# Shaping a minibinder for a DUF2524 family protein

A phenylalanine at the very end of the target chain provides the only aromatic ring in this binding site. The target is a DUF2524 family protein from a Syntrophomonadaceae bacterium, and its partner is a helical minibinder of 93 residues. Every structure and binding outcome here is a computed prediction, with nothing measured at the bench.

Target sequence: MTVKSRYQKLNQQLYHSSQEAIRTAQQAHNAVTQAQSSLLPQEIQYAEHKVCEALSYLRQVQDQLQNQDIAPEIRQSLKQEESRLMQEYELF

Starting binder: SRAALERRSDEIERETLERIEAIGDLSPEAREALERGVRNRRELPEGSSEFYAAARELLDRADASESALKQLRAILVTMFRKWDRAIEADRAQ

Predicted complex (target, then binder):
Amino acid sequence: MTVKSRYQKLNQQLYHSSQEAIRTAQQAHNAVTQAQSSLLPQEIQYAEHKVCEALSYLRQVQDQLQNQDIAPEIRQSLKQEESRLMQEYELF
Amino acid sequence: SRAALERRSDEIERETLERIEAIGDLSPEAREALERGVRNRRELPEGSSEFYAAARELLDRADASESALKQLRAILVTMFRKWDRAIEADRAQ
Repeated sequence: MTVKSRYQKLNQQLYHSSQEAIRTAQQAHNAVTQAQSSLLPQEIQYAEHKVCEALSYLRQVQDQLQNQDIAPEIRQSLKQEESRLMQEYELF
Repeated sequence: SRAALERRSDEIERETLERIEAIGDLSPEAREALERGVRNRRELPEGSSEFYAAARELLDRADASESALKQLRAILVTMFRKWDRAIEADRAQ
């Protein structure tokens, strides 16, 4: 296995993980919106779980992107999602 | 454990009432109804739908800005979750 082949595989994995982290963040945002609309205890608890899950995964992906030359748009999207999730976490 | 839960419940209630009072464009009627609901939450069974339905109805009828309604929804989510956690912590002891 060449160094170039390992680099290309890592970049594909990080790109896919970044997209998955953004999708997981979107699921958390939807759960928060639903909980704020319904005010039902089970939906509030579910929303907290989804926010914690999304934050944990997003931070793991950001750590993997450290010192990598990846598109600035992806880094910026992950930072925006983290900021929004942190604001939502304050709800709980 | 009983005393600790009551102190935590008083703290949560005080914090919630302070946040409702900080909302500047809330009618006196809506404010009074919300504050009464918050004070009475402790009298209702855990998971009671009565308070949630009243809170939703007040939010639907409130003559308040979108910003005020967003703040109220967040305040109520916070209050309900903090109370659930306090009850869970008490049961674990």

The site includes the target's helical Gln36, Ser38, Pro41, Ile44, Glu48 and Leu91, a loop residue, Leu39, and the terminal Phe92. The binder meets it with Tyr52 and Arg56 on its third helix and a stretch from Arg73 to Arg85 on its fourth. Each design is made from the best one so far, called the template, and its replacements are kept only if it ranks higher.

1. What happens when A74L enlarges an alanine on the binder's fourth helix that just grazes the target's Gln36 and Leu91? The design ranks far lower. No reliable arrangement of the complex emerges, which suggests that there is too little room here for leucine.

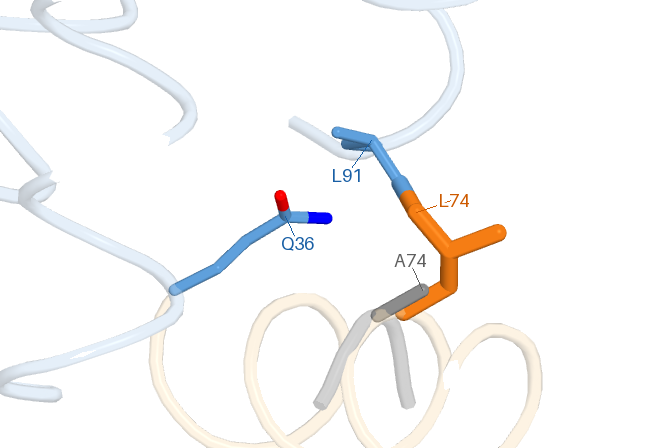
A74L, with the old side chain in gray, the new one in orange, and the target's Gln36 and Leu91 in blue. Throughout, dashed lines are the polar contacts of just the one model drawn; a bond that most other predictions lack is treated as absent in the text.

2. One turn along, the binder's Val77 nestles among the target's Gln36, Ile44, Leu91 and Phe92, so how does V77F fare? It ranks lower. The ring keeps those partners and reaches the target's Ala35, while the binder's Phe80 picks up the target's Leu39. Despite the added contact, a rigid ring probably crowds this spot.

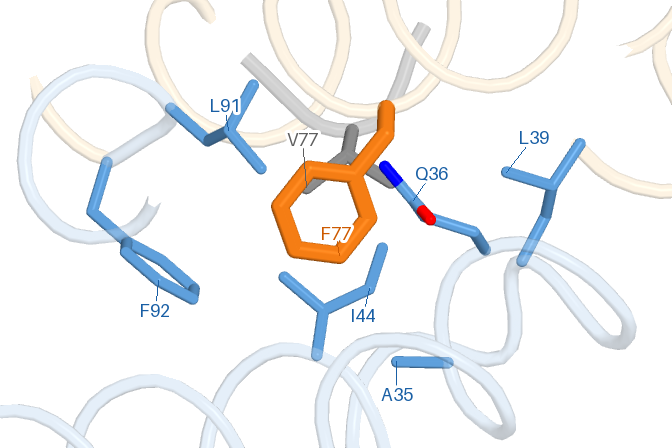
V77F among the target's Ala35, Gln36, Leu39, Ile44, Leu91 and Phe92.

3. What does R81L/D84P do to the fourth helix, where Arg81 lies against the target's Ile44 and Phe92 and forms a salt bridge with its Glu48, and Asp84 brushes its Pro41? The result ranks far lower, and the binder cannot be placed with confidence. Proline tends to break helices, though its effect cannot be separated from the loss of arginine.

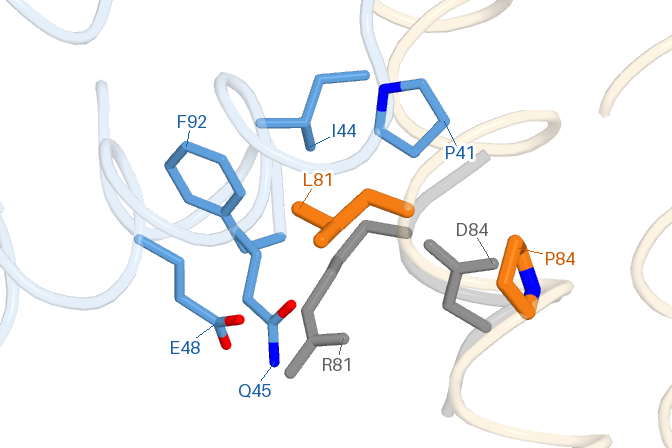
R81L/D84P laid onto the template's pose, near the target's Pro41, Ile44, Glu48 and Phe92.

4. Does T78N matter, given that the binder's Thr78 hydrogen-bonds to the backbone of the target's Leu91? The ranking hardly moves, and the template stays. Asparagine makes the same bond, and the binder's Phe80 gains contact with the target's Leu39. Either small polar side chain seems able to do this job.

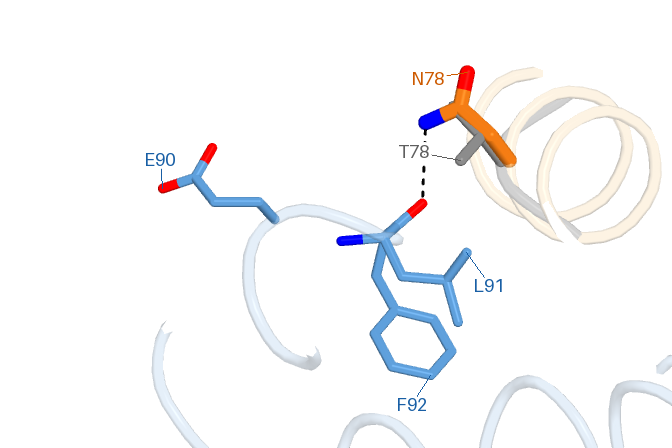
T78N beside the target's Glu90, Leu91 and Phe92.

5. What if R56V/V77A shortens both Val77, with its largely nonpolar contacts, and the third helix's Arg56, which rests on the target's Ser38 and bonds to its backbone? This design ranks far lower and has no dependable pose. Valine cannot supply that hydrogen bond and alanine fills less space, so either loss could be responsible.

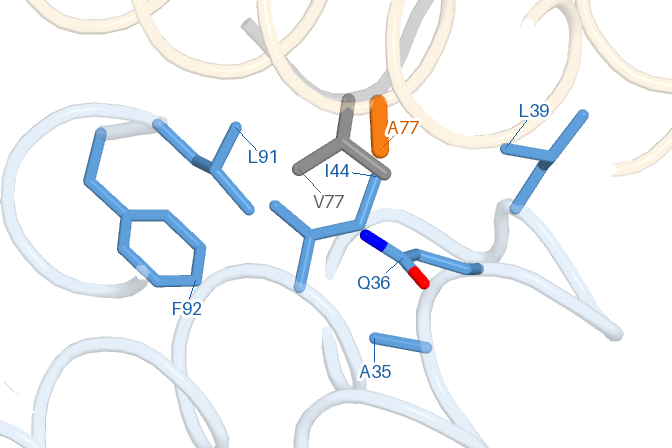
V77A facing the target's Gln36, Ile44, Leu91 and Phe92.

6. How does E43I/F80P turn out, when Glu43 on the binder's second helix has no lasting target contact and Phe80 on the fourth leans on the target's Ile44? It ranks far lower, leaving the complex uncertain. Losing the ring and putting proline in a helix is a plausible cause, but the pair does not isolate it.

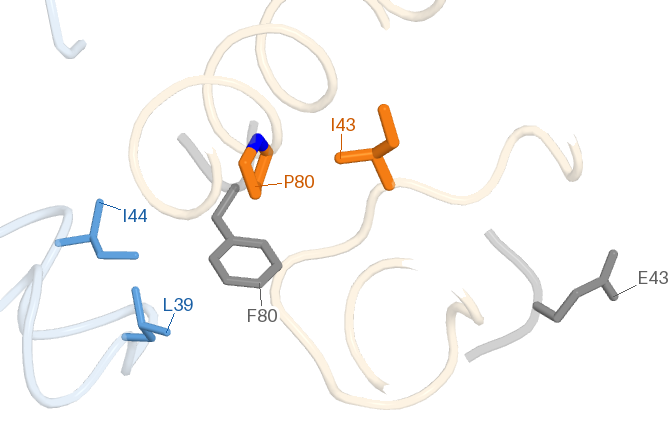
E43I/F80P, with the target's Leu39 and Ile44.

7. What follows when F80E alone puts an acid in place of that ring against the target's Ile44? The design ranks far lower, with no convincing placement. A charged group is probably a poor partner for the nonpolar surface around the target's Leu39 and Ile44.

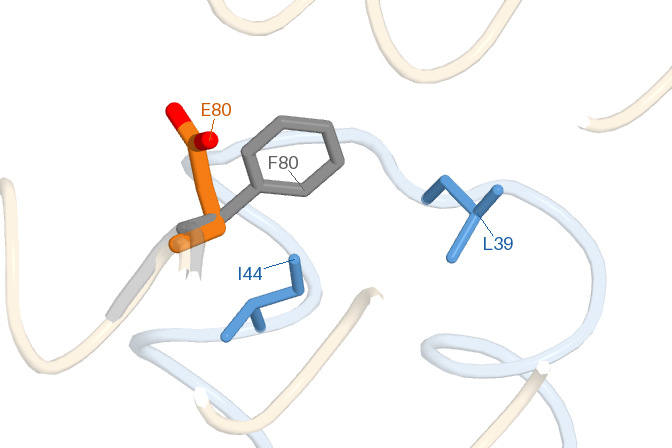
F80E laid onto the template's pose, beside the target's Leu39 and Ile44.

8. The binder's Arg73 lies along the target's Gln36 and hydrogen-bonds to its backbone, so where does R73M land? It ranks far lower, and the prediction does not settle on a complex. Methionine is long and flexible, but its side chain donates no hydrogen bond, which suggests that arginine's bond helps anchor the helix.

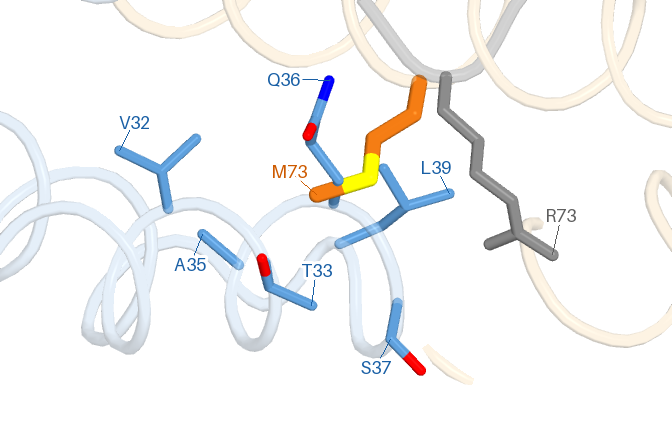
R73M laid onto the template's pose, near the target's Ala35, Gln36, Ser37 and Leu39.

9. What comes of V77L, which lengthens the side chain lying among the target's Gln36, Ile44, Leu91 and Phe92? It ranks about level with the template and is not kept. Leucine holds those contacts and adds the target's Ala35, and the binder's Phe80 meets the target's Leu39. Phenylalanine has the same partners here, so leucine's smaller, more adaptable shape may explain why it is tolerated.

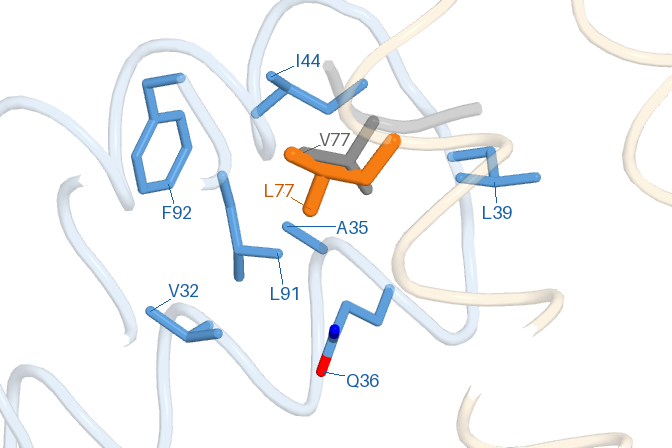
V77L among the target's Ala35, Gln36, Ile44, Leu91 and Phe92.

10. What is the effect of L34Y/F80Y, which changes a second-helix leucine with no stable target contact and the ring resting on the target's Ile44? The ranking is essentially unchanged, so the template remains. The binder's Tyr34 stays out of the interface, and its Tyr80 still covers Ile44. Keeping an aromatic ring appears to preserve this contact.

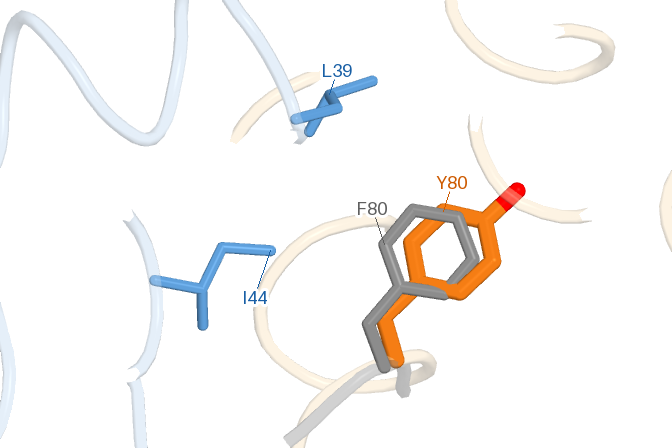
F80Y next to the target's Leu39 and Ile44.

11. How does V77N compare, placing an amide of roughly valine's size against the target's Gln36, Ile44, Leu91 and Phe92? It ranks far lower, and no trustworthy pose results. The amide would probably give up its bonds to water and find few substitutes in these mostly oily surroundings.

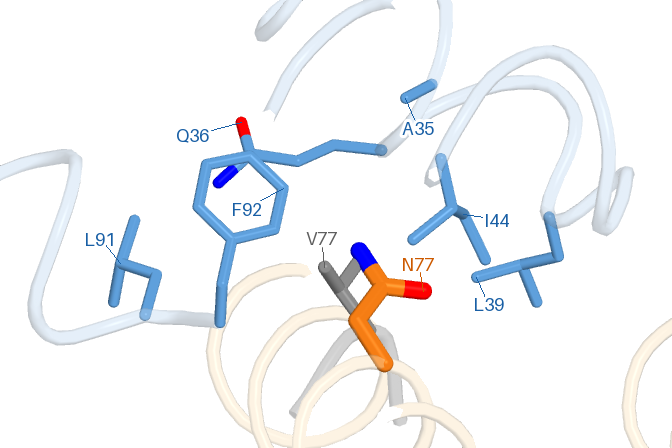
V77N with the target's Gln36, Ile44, Leu91 and Phe92.

12. What about A74D/R81V, which replaces the alanine skimming the target's Gln36 and Leu91 and the arginine spanning its Ile44, Glu48 and Phe92? The pair ranks far lower. The binder's Asp74 hydrogen-bonds to Gln36 and touches Leu91, but its Val81 reaches only Phe92. Lost coverage and the missing salt bridge may be to blame, as may a charge in the tight space at position 74.

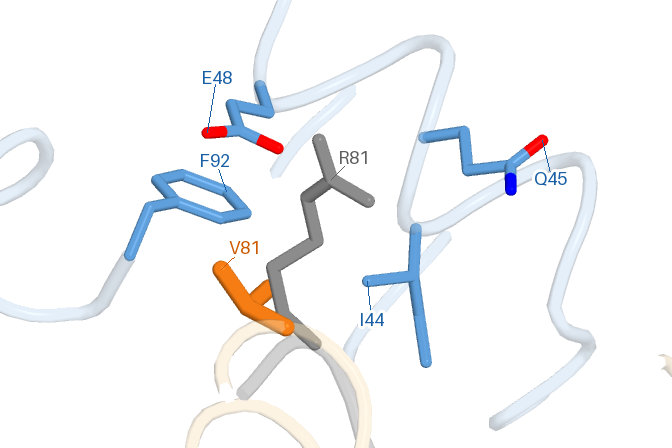
R81V opposite the target's Ile44, Gln45, Glu48 and Phe92.

13. What does R81F bring, exchanging that arginine and its salt bridge to the target's Glu48 for an uncharged ring? The design ranks higher and becomes the template. The binder's Phe81 lies against the target's Ile44, Glu48 and Phe92, although its Val77 loses touch with Phe92. A broad nonpolar face seems to suit this patch well enough to outweigh the lost charge pairing.

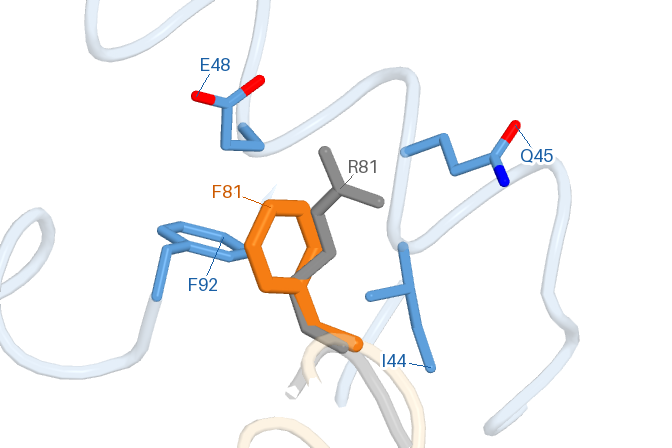
R81F with the target's Ile44, Gln45, Glu48 and Phe92.

14. Where does L59W/F81Y stand, enlarging a third-helix leucine that scarcely reaches the target's Leu39 and adding a hydroxyl to the new ring? It ranks far lower. The binder's Tyr81 keeps the ring's partners, and Trp59 still only grazes Leu39. That target leucine gains contact with the binder's Tyr52 but loses Arg56, and the binder's Arg73 loses its bonds to the backbone of the target's Gln36 and Ser37. Either replacement might shift the binder enough to loosen these anchors.

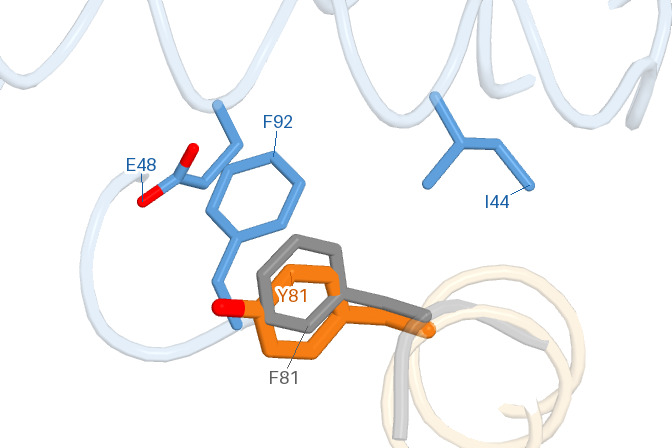
F81Y against the target's Ile44, Glu48 and Phe92.

15. With the template's Val77 now touching the target's Gln36 and Ile44, what does V77E do? It ranks lower. The binder adopts a different pose, in which its Glu77 hydrogen-bonds to the target's His49. The charge presumably favors a polar partner over burial in the original patch.

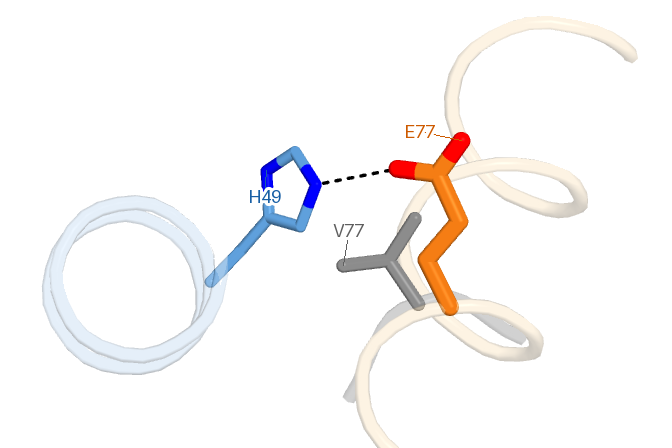
V77E and the target's His49, with the old binder laid onto the new pose.

16. What results from V77I/F80T, which alters the same valine along with the ring covering the target's Leu39 and Ile44? This design ranks far lower, and its position on the target is unresolved. Since leucine is tolerated at position 77, the small polar threonine is the likelier cause, though neither replacement is tested alone.

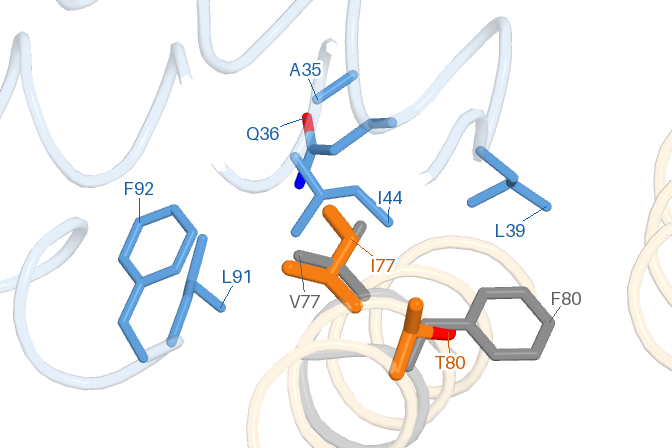
V77I/F80T near the target's Gln36, Leu39, Ile44, Leu91 and Phe92.

17. How does S49Y/A55M fare, enlarging two residues of the binder's third helix that have no persistent contact with the target? It ranks higher, and both replacements enter the template. Neither new side chain engages the target steadily, yet the binder's Arg56 gains a bond to the backbone of the target's Leu39, and its Val77 regains the target's Leu91 and Phe92. Direct contacts do not explain this, but one or both replacements may adjust how the helices sit.

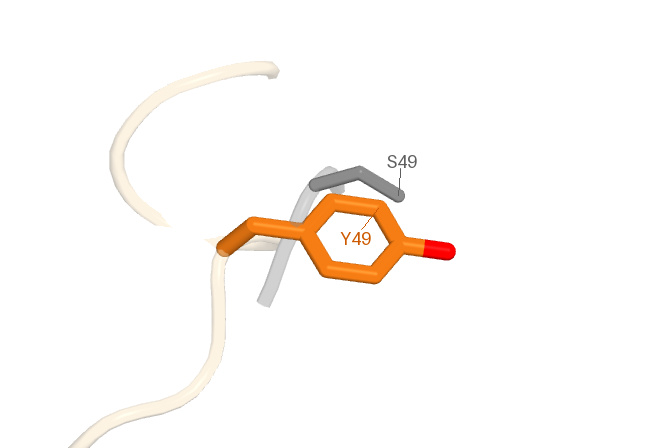
S49Y with the old binder laid onto the new pose and no target residue near enough to draw.

18. What happens when F81I puts a branched side chain in place of the ring that now spans the target's Ile44, Gln45, Glu48 and Phe92? The design ranks lower. Isoleucine loses Gln45 while keeping the rest, which suggests that the ring's reach and flat shape matter as well as its oiliness.

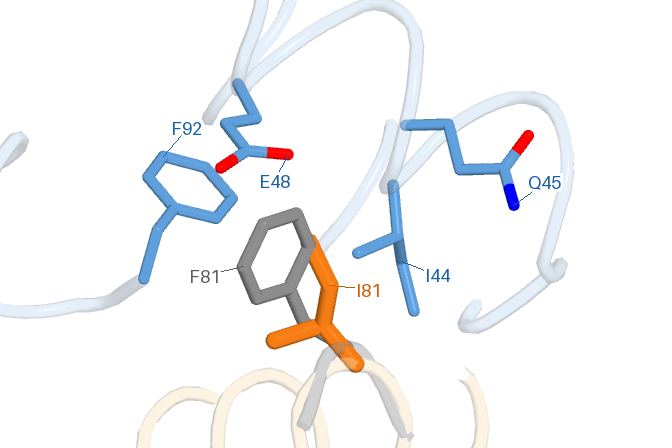
F81I beside the target's Ile44, Gln45, Glu48 and Phe92.

The best design overall is design 17, which carries S49Y/A55M/R81F. It ranks far higher than the starting binder, and its interface is predicted with confidence.

Final binder: SRAALERRSDEIERETLERIEAIGDLSPEAREALERGVRNRRELPEGSYEFYAAMRELLDRADASESALKQLRAILVTMFFKWDRAIEADRAQ

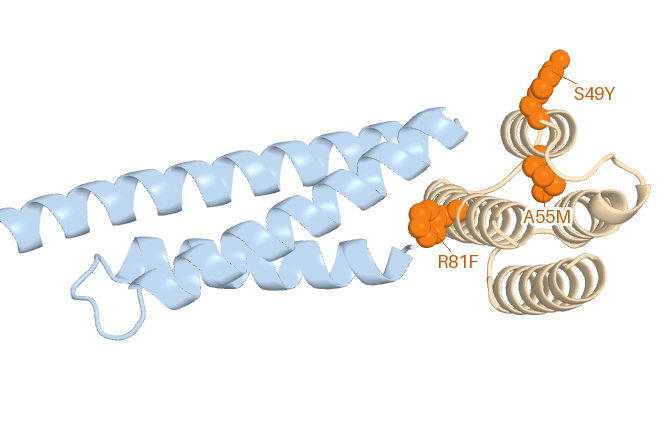
The final complex, with the target in pale blue, the binder in pale orange, and side chains that differ from the start as orange spheres.

Against this target, the predictions favor a nonpolar helix face flanked by hydrogen bonds to the target's backbone. On the binder, position 77 suits a medium aliphatic side chain, valine or leucine. Position 80 suits an aromatic ring over the target's Ile44, and position 81 does best with phenylalanine reaching from that residue to the target's Phe92. The binder's Tyr52 and Leu76 cover the target's Pro41 and Leu39, though neither is varied.

Around this core, the predictions favor keeping the binder's Arg73 for the backbone of the target's Gln36 and Ser37, and threonine or asparagine at position 78 for that of the target's Leu91. The binder's Arg56 bonds to the backbone of the target's Leu39 but is never changed alone, and the binder's Tyr49 and Met55 are supported only as a pair. The replacements to avoid are polar, charged or aromatic side chains at 77, an acid at 80, leucine at 74, methionine at 73 and, probably, proline within the fourth helix.